# Fitting an antibody to the strands of a WYL domain

How can one binder suit both oily and charged side chains when they lie side by side? That is the problem posed by this WYL domain-containing protein from Mesobacillus maritimus, whose strands display isoleucines and a leucine next to amides, an aspartate and several basic residues.

The target: MQNILVRAIEQQQLVQIIYLDANQKITQRIVRPYEINEKHLKGFCFLRKQVRLFKLDDILAVSPLRQTNKRLG

The starting antibody Fv: VH: EVQLVESGGGLVQPDGSLRLSCAVSGYTLGSFELENWIRQTPGKGLEWVASVLGKGHTQYNPSVKGRITISRDGSKNTFYLQMNSLRAEDTAVYYCAKTTFLNELPLIDVWGQGTLVTVSS VL: DIQLTQSPSSLSASVGDRVTITCRASKSLRDEGANLLNWYQQKPGRAPKLLIYAASTLHSGVPSRFSGSGSGTHFTLTISSLQPEDFATYYCQQDVRTPPTFGQGTKVEIK

Structure prediction before any mutation:
């Protein structure tokens, strides 16, 4: 998981995450990741249209997206 | 085509146990796949029971906490509901279902046909 | 937990009628710019079928006679011209917080 995020930051690659939100809802997010530390991922959240901090412990799955991929919809 | 098929329902005595199975075809149980059990009674309608994601992140309705376990076996492309200490109120049709993420929204979209669990009086 | 209350519990209607069903939530269903209220149709002996999500968006393959509206705590499902295949029970469902919850259902019967 963390290797995918580090690689995506270095390559300026979008990621798709499954994220557990504050309401205990399992959600999917498309994120442009900027920075990562021991506890958080900082990135642009396309759902919220703003930069957000994501708790790494609440990221349940992560997959890289190619730049030509679109949001499933 | 995505299909979910429940099995394992039947008659069980109070305080007994039963394991329901949901056989999945048309997709593989992977780290982005979210599966659910929902049950339905004539009196209480539809009630979400449990969900499992990926490597085994699970969530349970508080009403069933401690008595019910959801699990999955990727090698069999099957997920399960283990029910213990069964009570009369657990009598229901049990559906397995898959969440589809559409425009980043989780939708309980594909349902099995249901299997009846009856807890005898 | 968020409680959903539907009105009416049942109704009788004829083919061609306009039918309106309401769903009231105990808390706002607005989250991140959307109203997270879904509608399902269920026929006897079958699993529920998703009709509408995010209050007003038709799911793929759902006829345009179905429409949803509302925001916050008050939502409606409308069938503009009832067809024979629309006699069923309809449920609203919230997806704002876990546990997801369903309304008690509205049975639409032939008159």
């Amino acid at each position: 998981m963390q290797n995918i995020l580090v690689r995506a930051i270095e390559q300026q690659q979008l990621v798709q995450i499954i994220y557990l939100d504050a309401n205990q809802k399992i959600t999917q997010r498309i994120v442009r990741p900027y920075e990562i530390n021991e506890k958080h991922l900082k990135g642009f959240c396309f759902l919220r249209k703003q930069v957000r901090l994501f708790k790494l412990d609440d990221i349940l799955a992560v997959s890289p997206l190619r730049q030509t991929n679109k949001r499933l919809g | 085509e995505v299909q979910l098929v429940e099995s394992g329902g039947g008659l069980v005595q109070p305080d007994g146990s039963l394991r329901l199975s949901c056989a999945v075809s048309g997709y593989t149980l992977g780290s982005f796949e979210l599966e659910n059990w929902i049950r339905q009674t004539p009196g209480k309608g539809l009630e979400w029971v449990a969900s499992v994601l990926g490597k085994g992140h699970t969530q349970y309705n508080p009403s069933v906490k401690g008595r019910i376990t959801i699990s999955r076996d990727g090698s069999k492309n099957t997920f399960y509901l283990q029910m213990n200490s069964l009570r009369a109120e657990d009598t229901a049709v049990y559906y397995c279902a898959k969440t589809t993420f559409l425009n980043e929204l989780p939708l309980i979209d594909v349902w099995g046909q249901g299997t009846l669990v009856t807890v005898s009086s | 937990d968020i409680q959903l209350t539907q009105s009416p519990s049942s109704l009788s209607a004829s083919v061609g009628d306009r039918v309106t069903i309401t769903c009231r939530a105990s808390k706002s269903l607005r989250d991140e710019g959307a109203n997270l209220l879904n509608w399902y149709q269920q026929k006897p002996g079958r699993a529920p079928k998703l009709l509408i999500y995010a209050a007003s968006t038709l799911h793929s393959g759902v006829p345009s006679r179905f429409s949803g509206s509302g925001s916050g705590t008050h939502f409606t499902l409308t069938i503009s011209s009832l067809q024979p295949e629309d006699f069923a029970t309809y449920y609203c469902q919230q997806d704002v917080r876990t546990p997801p919850t369903f309304g008690q259902g509205t049975k639409v019967e032939i008159k």

Everything said here about structures and binding comes from computation, not measurement. Numbering runs sequentially along each chain rather than by an antibody scheme. Antibody residues are marked heavy or light, and unmarked residues are the target's. Each round mutates the parent, the best design so far.

## The heavy CDR3 loop

Heavy Glu104 lies against Gln28 and Leu47 and hydrogen-bonds to the Ile30 backbone, while light Val96 grazes Asn23 and Lys25. What does heavy Glu104Leu with light Val96Leu do? It ranks level with the parent, which stays. Heavy Leu104 rests on Gln28, Ile30 and Leu47, perhaps making up for the missing hydrogen bond, and light Leu96 remains peripheral.

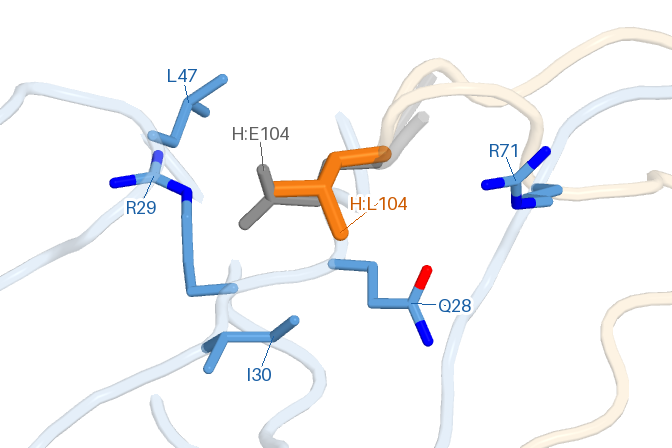
Heavy Glu104Leu near Gln28, Ile30 and Leu47, with the old side chain gray, the new one orange and target residues blue. In every panel, a dashed line is a polar contact in that particular model; the text counts only contacts that most of the models share.

Heavy Asn103 has no lasting contact, and light Asp31 pairs with Lys25 while sitting near the like-charged Asp21. How about heavy Asn103Gln/Glu104Ile with light Asp31Glu? This ranks worse. Heavy Gln103 finds no partner, heavy Ile104 keeps only Leu47, and light Glu31 lacks the Lys25 salt bridge, so the likely cost is contacts lost without replacement.

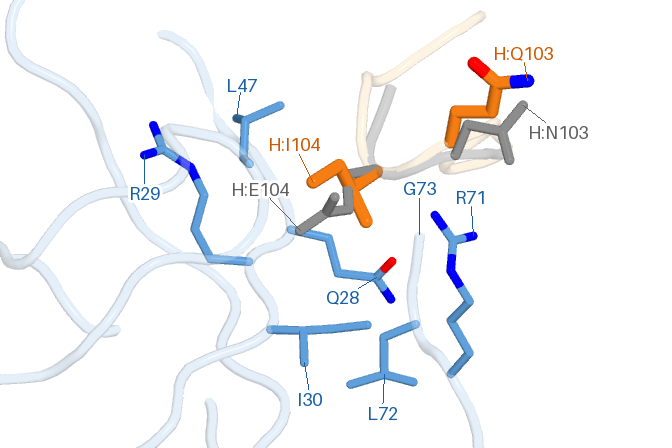
Heavy Asn103Gln/Glu104Ile beside Gln28, Ile30 and Leu47.

Heavy Leu102 and Leu105 also lack steady partners. What follows from heavy Leu102Ile/Asn103Phe/Leu105Glu? The ranking hardly moves, and the parent stays. Heavy Ile102 remains idle and heavy Phe103 brushes Leu47. Heavy Glu105 pairs with Lys25 as light Asp31 lets go of it, which looks like an even trade.

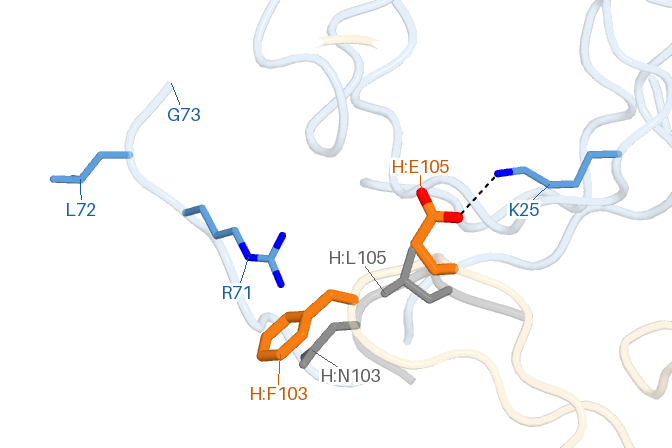
Heavy Asn103Phe/Leu105Glu with Lys25 and the target's C-terminal residues.

Heavy Phe101 leans on Ile18, Thr27 and Gln28. What happens with heavy Phe101Gln/Asn103Ser? The pair is predicted to destabilize the complex severely. No reliable pose emerges, so we can only suspect that a polar amide is poor cover for Ile18.

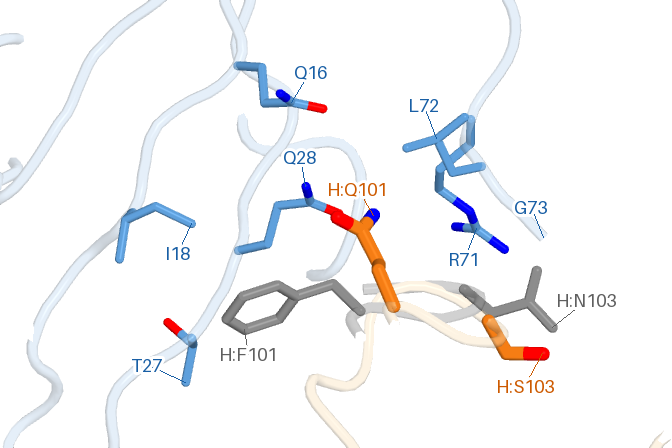
Heavy Phe101Gln/Asn103Ser overlaid on the parent's pose, near Ile18, Thr27 and Gln28.

Heavy Ser31 just reaches Ala61. Where does heavy Ser31Asp/Asn103Gly leave us? It ranks better and becomes the parent. Heavy Asp31 stays marginal, but the backbone of heavy Gly103 hydrogen-bonds to Gln28. Heavy Phe101 adds Ile26, and heavy Glu104 turns toward Arg29 and Arg48. Glycine's flexibility may let the loop settle, though neither mutation is tested alone.

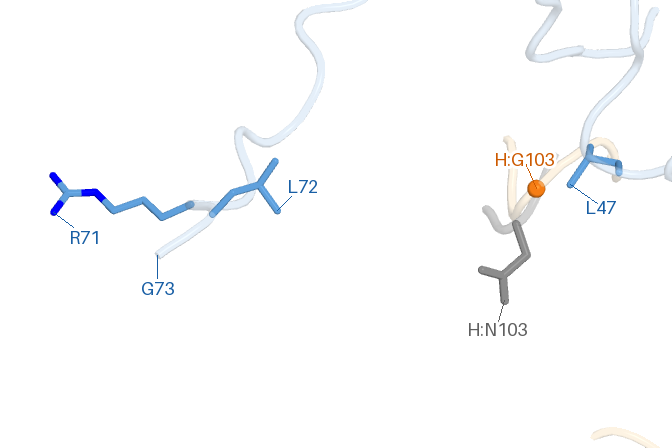
Heavy Asn103Gly with Leu47, Arg71, Leu72 and Gly73.

Heavy Phe101 now spans Ile18, Ile26, Thr27 and Gln28, whereas heavy Ile108 holds no steady contact. What of heavy Phe101Leu/Ile108Leu? This ranks far worse. Heavy Leu101 keeps only the two isoleucines, and heavy Gly103 loses its Gln28 bond. Heavy Leu108 still has no partner but might alter the loop's shape, so the blame cannot be assigned.

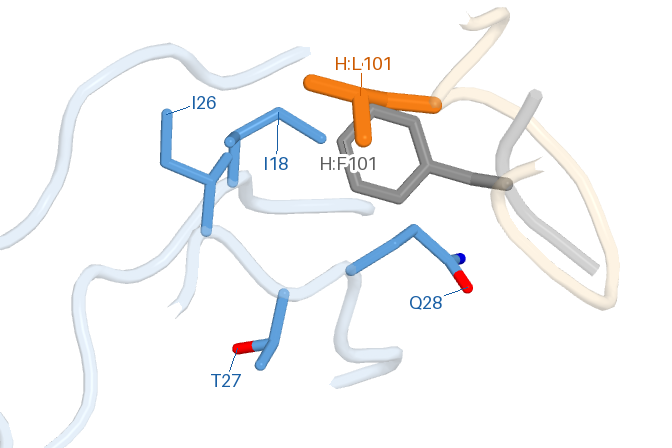
Heavy Phe101Leu among Ile18, Ile26, Thr27 and Gln28.

## The Gln24 to Ile26 strand and the nearby arginines

Heavy Gln59 hydrogen-bonds to the Gln24 backbone and touches Ile26, and light Glu32 forms salt bridges with Arg48 and Arg52. How does heavy Gln59Ala with light Glu32Gly fare? It is expected to reduce affinity sharply. The alanine no longer holds the strand and the glycine scarcely meets Arg48, so two polar anchors vanish together, and either could matter.

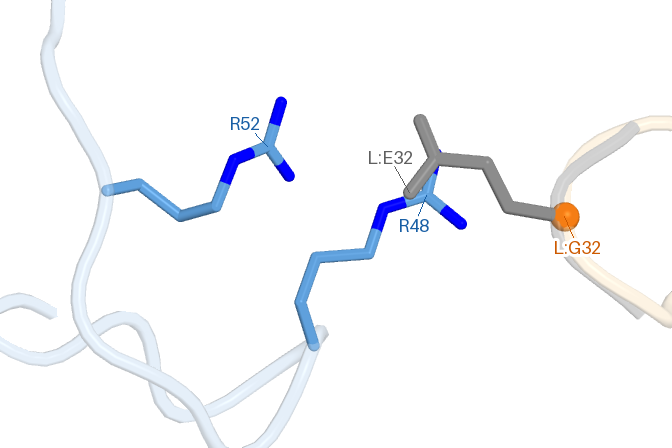
Light Glu32Gly facing Arg48 and Arg52.

Heavy Leu34 shares Ile26 with heavy Gln59. What should we expect of heavy Leu34Phe/Gln59Asp? The variant ranks far worse and yields no trustworthy pose. The ring may crowd Ile26, or the shorter, charged aspartate may be unable to replace glutamine's bond to a backbone.

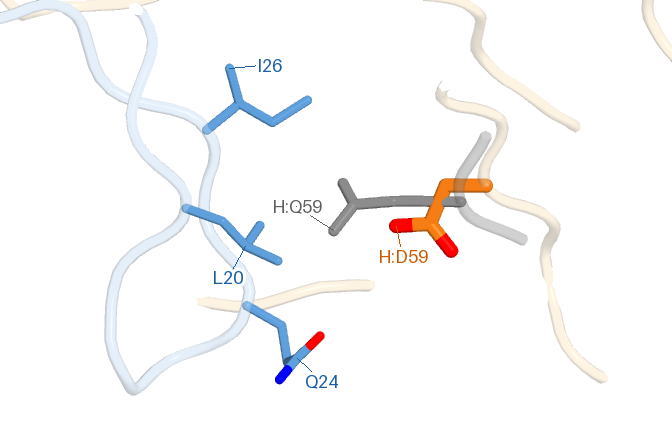
Heavy Gln59Asp near Leu20, Gln24 and Ile26.

Light Leu36 skims Lys25, the partner of light Asp31. What if heavy Gln59, still on Gln24 and Ile26, changes too, in heavy Gln59Met with light Asp31Gln/Leu36Tyr? The set is predicted to destabilize the complex. Light Gln31 hydrogen-bonds to Asn23 and light Tyr36 to Lys25, while heavy Met59 keeps Ile26. These gains apparently fail to repay the lost Gln24 bond and salt bridges to Lys25 and Arg52.

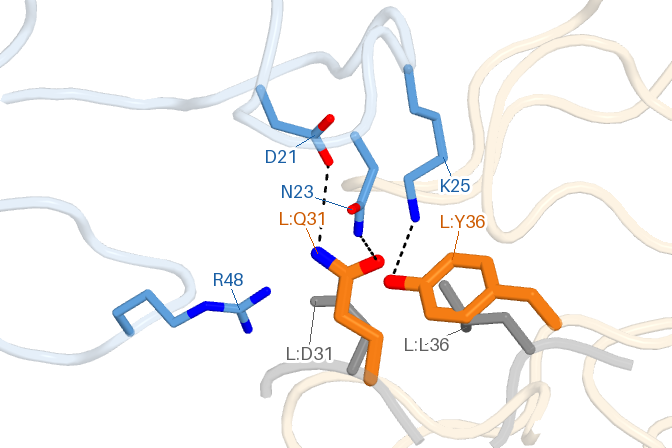
Light Asp31Gln/Leu36Tyr around Asp21, Asn23 and Lys25.

Heavy Leu53 covers Ile18 and Leu60. What comes of heavy Leu53Arg with light Asp31Lys/Leu36Glu, which also recasts the two residues beside Lys25? It ranks far worse, and the prediction settles on no dependable pose. Burying arginine against hydrocarbon is a plausible cause, as is placing a lysine near Lys25.

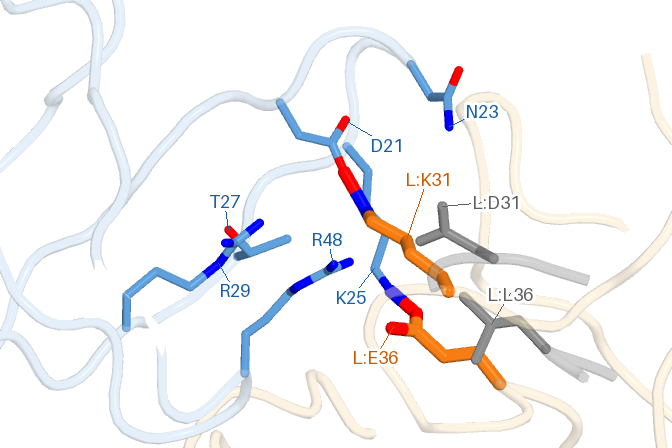
Light Asp31Lys/Leu36Glu near Asp21, Lys25 and Arg48.

Heavy Glu104 touches Leu47 and pairs with Arg29 and Arg48, while heavy Pro106 and light Asp31 both meet Lys25. How does heavy Glu104Val/Pro106Thr with light Asp31Phe compare? It is expected to enhance affinity and takes over as the parent. Light Phe31 lies across Asp21, Lys25 and Thr27, and heavy Thr106 makes only slight contact. Heavy Val104 meets Thr27 and Leu47 and bonds to Lys25 through its backbone, while heavy Gly103 pairs with the Gln28 backbone. A closer fit to the strand seems to outweigh the lost salt bridges.

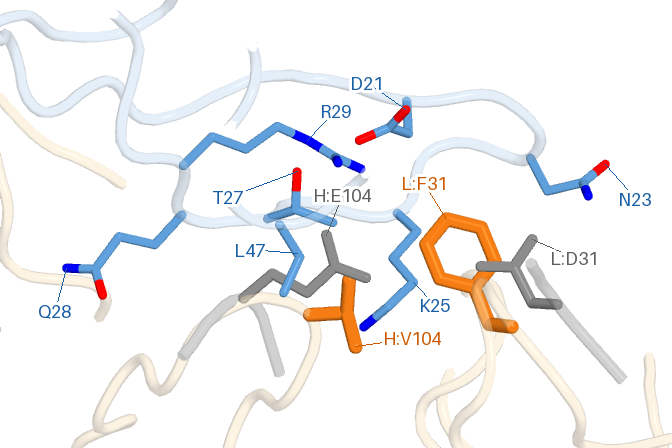
Heavy Glu104Val and light Asp31Phe around Asp21, Lys25, Thr27 and Leu47.

## The hydrophobic face and the light CDR3 loop

Heavy Phe32 spreads over Gln16 to Ile18 and Ala61 to Ser63. Light Glu32 now pairs with Arg29, Arg48 and Arg52, close to Asp21. What is the effect of heavy Phe32Ser with light Glu32Gln? The design ranks worse. The serine reaches only Ile18, and the glutamine swaps salt bridges for hydrogen bonds to Asp21 and Arg29. Uncovering the two strands is probably part of the cost.

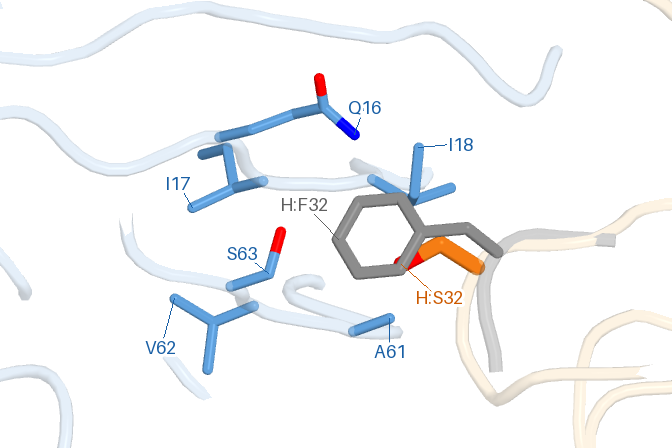
Heavy Phe32Ser over Gln16 to Ile18 and Ala61 to Ser63.

Light Arg97 rests on Asn23, light Thr98 hydrogen-bonds to the backbones of Asn23 and Gln24, and heavy Leu34 sits on Ile26. What about heavy Leu34Thr with light Arg97Trp/Thr98Lys? A large drop in affinity is expected. Light Trp97 still meets Asn23, but light Lys98 makes neither hydrogen bond and heavy Thr34 leaves Ile26. The grip on this strand seems to loosen at both ends.

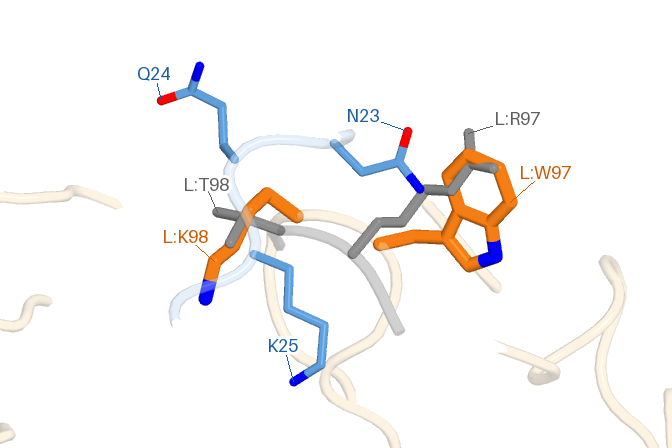
Light Arg97Trp/Thr98Lys beside Asn23, Gln24 and Lys25.

Light Asp95 bonds to Lys25 through its backbone, and heavy Phe32 covers its two strands. Where does heavy Phe32Trp with light Asp95Arg land? It ranks far worse. Both new residues keep the old partners, so the contacts offer no explanation. Extra bulk or a positive charge near Lys25 might be responsible.

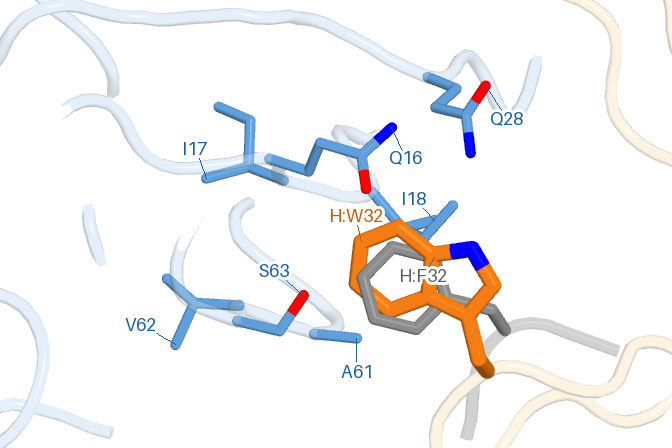
Heavy Phe32Trp against Gln16, Ile18, Ala61 and Ser63.

Heavy Val104 engages Lys25, Thr27 and Leu47, and light Thr98 holds Asn23 and Gln24. How does the complex respond to heavy Val104Asp with light Thr98Asn? The prediction is that they destabilize it. The aspartate gains a salt bridge to Arg48 but drops the Lys25 bond, the asparagine misses the Gln24 backbone, and light Phe31 slips off Asp21 and Lys25. One added charge pair appears too little compensation.

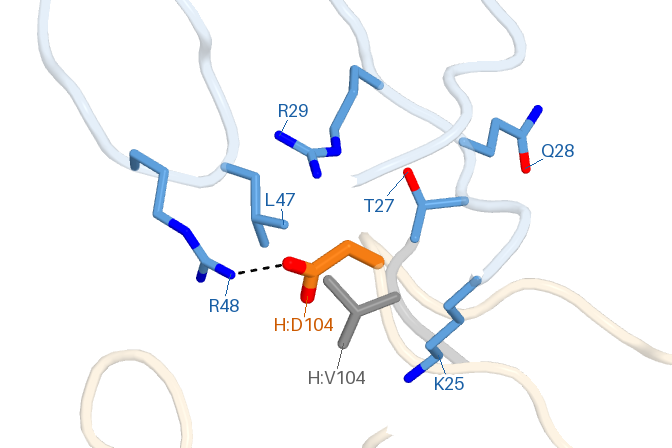
Heavy Val104Asp near Lys25, Thr27, Leu47 and Arg48.

## Where light CDR1 meets heavy CDR3

Light Phe31 lies on Asp21, Lys25 and Thr27, with light Glu32 among the arginines. What does light Phe31Asn/Glu32Tyr bring? No real change in affinity is expected, so the parent stays. Light Asn31 merely grazes Asn23, but light Tyr32 hydrogen-bonds to Asp21 and Arg29 and presses on Leu47 and Arg48. One ring may be standing in for the other.

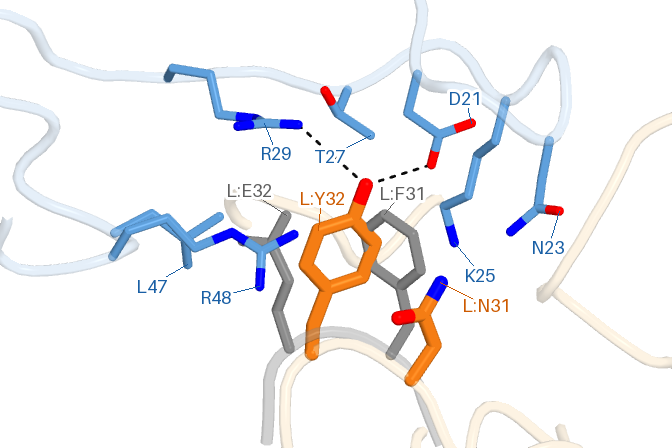
Light Phe31Asn/Glu32Tyr with Asp21, Arg29, Leu47 and Arg48.

Heavy Leu34 touches Ile26, heavy Phe101 touches Ile18, Ile26 and Gln28, and heavy Val104 sits by Thr27 and Leu47. What about heavy Leu34Ile/Phe101Leu/Val104Phe? It ranks worse. Heavy Leu101 keeps all three partners and heavy Phe104 adds Arg48, but heavy Ile34 hardly reaches Ile26 and heavy Leu53 leaves Ile18. A looser fit on the isoleucines may be the cause.

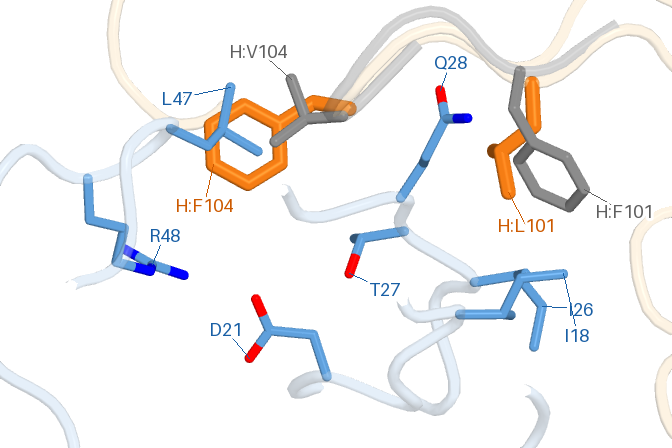
Heavy Phe101Leu/Val104Phe near Ile18, Ile26, Leu47 and Arg48.

Heavy Phe101 has those same partners, and light Val96 only brushes Lys25. How does heavy Phe101Leu with light Val96Glu turn out? The pair is predicted to stabilize the complex and becomes the parent. Heavy Leu101 keeps both isoleucines, and heavy Gly103 gains a second bond to Gln28. Light Glu96 stays marginal, though its charge may suit Lys25. Since heavy Phe101Leu also appears in two poorer designs, its effect seems to depend on the accompanying mutations.

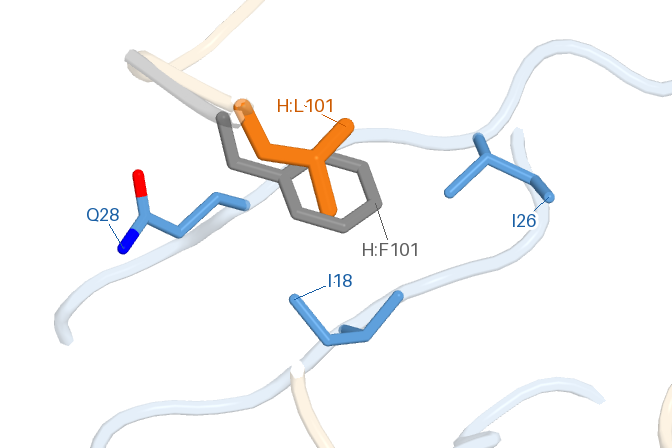
Heavy Phe101Leu beside Ile18, Ile26 and Gln28.

## The interface as a whole

The best design carries heavy Ser31Asp/Phe101Leu/Asn103Gly/Glu104Val/Pro106Thr and light Asp31Phe/Val96Glu. It ranks far better than the start, and its interface is predicted with confidence.

Its sequence: VH: EVQLVESGGGLVQPDGSLRLSCAVSGYTLGDFELENWIRQTPGKGLEWVASVLGKGHTQYNPSVKGRITISRDGSKNTFYLQMNSLRAEDTAVYYCAKTTLLGVLTLIDVWGQGTLVTVSS VL: DIQLTQSPSSLSASVGDRVTITCRASKSLRFEGANLLNWYQQKPGRAPKLLIYAASTLHSGVPSRFSGSGSGTHFTLTISSLQPEDFATYYCQQDERTPPTFGQGTKVEIK

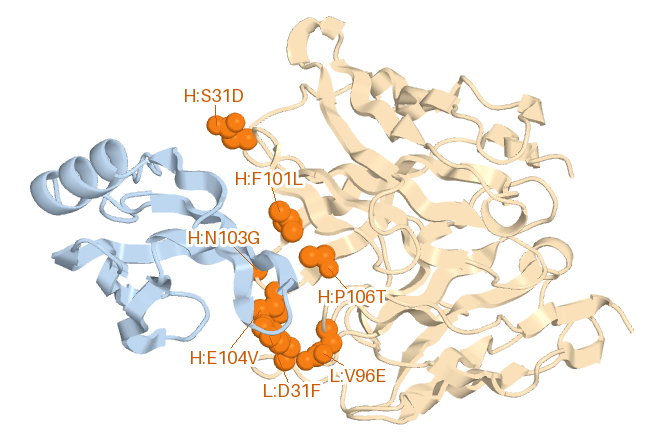
The final complex, with the target pale blue, the binder pale orange and side chains that differ from the start as orange spheres.

So what does this target want? The predictions favor hydrophobic cover for Ile18, Ile26 and Leu60: phenylalanine at heavy 32, leucine at heavy 34 and 53, and leucine or phenylalanine at heavy 101. They favor hydrogen bonds along Asn23 to Gln28, supplied by heavy Gln59, light Thr98 and the backbones of heavy Gly103, heavy Val104 and light Asp95. In light CDR1 they favor phenylalanine at 31 with glutamate at 32 facing the arginines, although asparagine with tyrosine does about as well.

They disfavor designs that put polar or charged groups on the hydrophobic face, replace heavy Leu34, heavy Gln59 or light Thr98, or bring positive charge near Lys25. Because every round changes several residues, these are patterns across designs, and no single mutation's effect is isolated.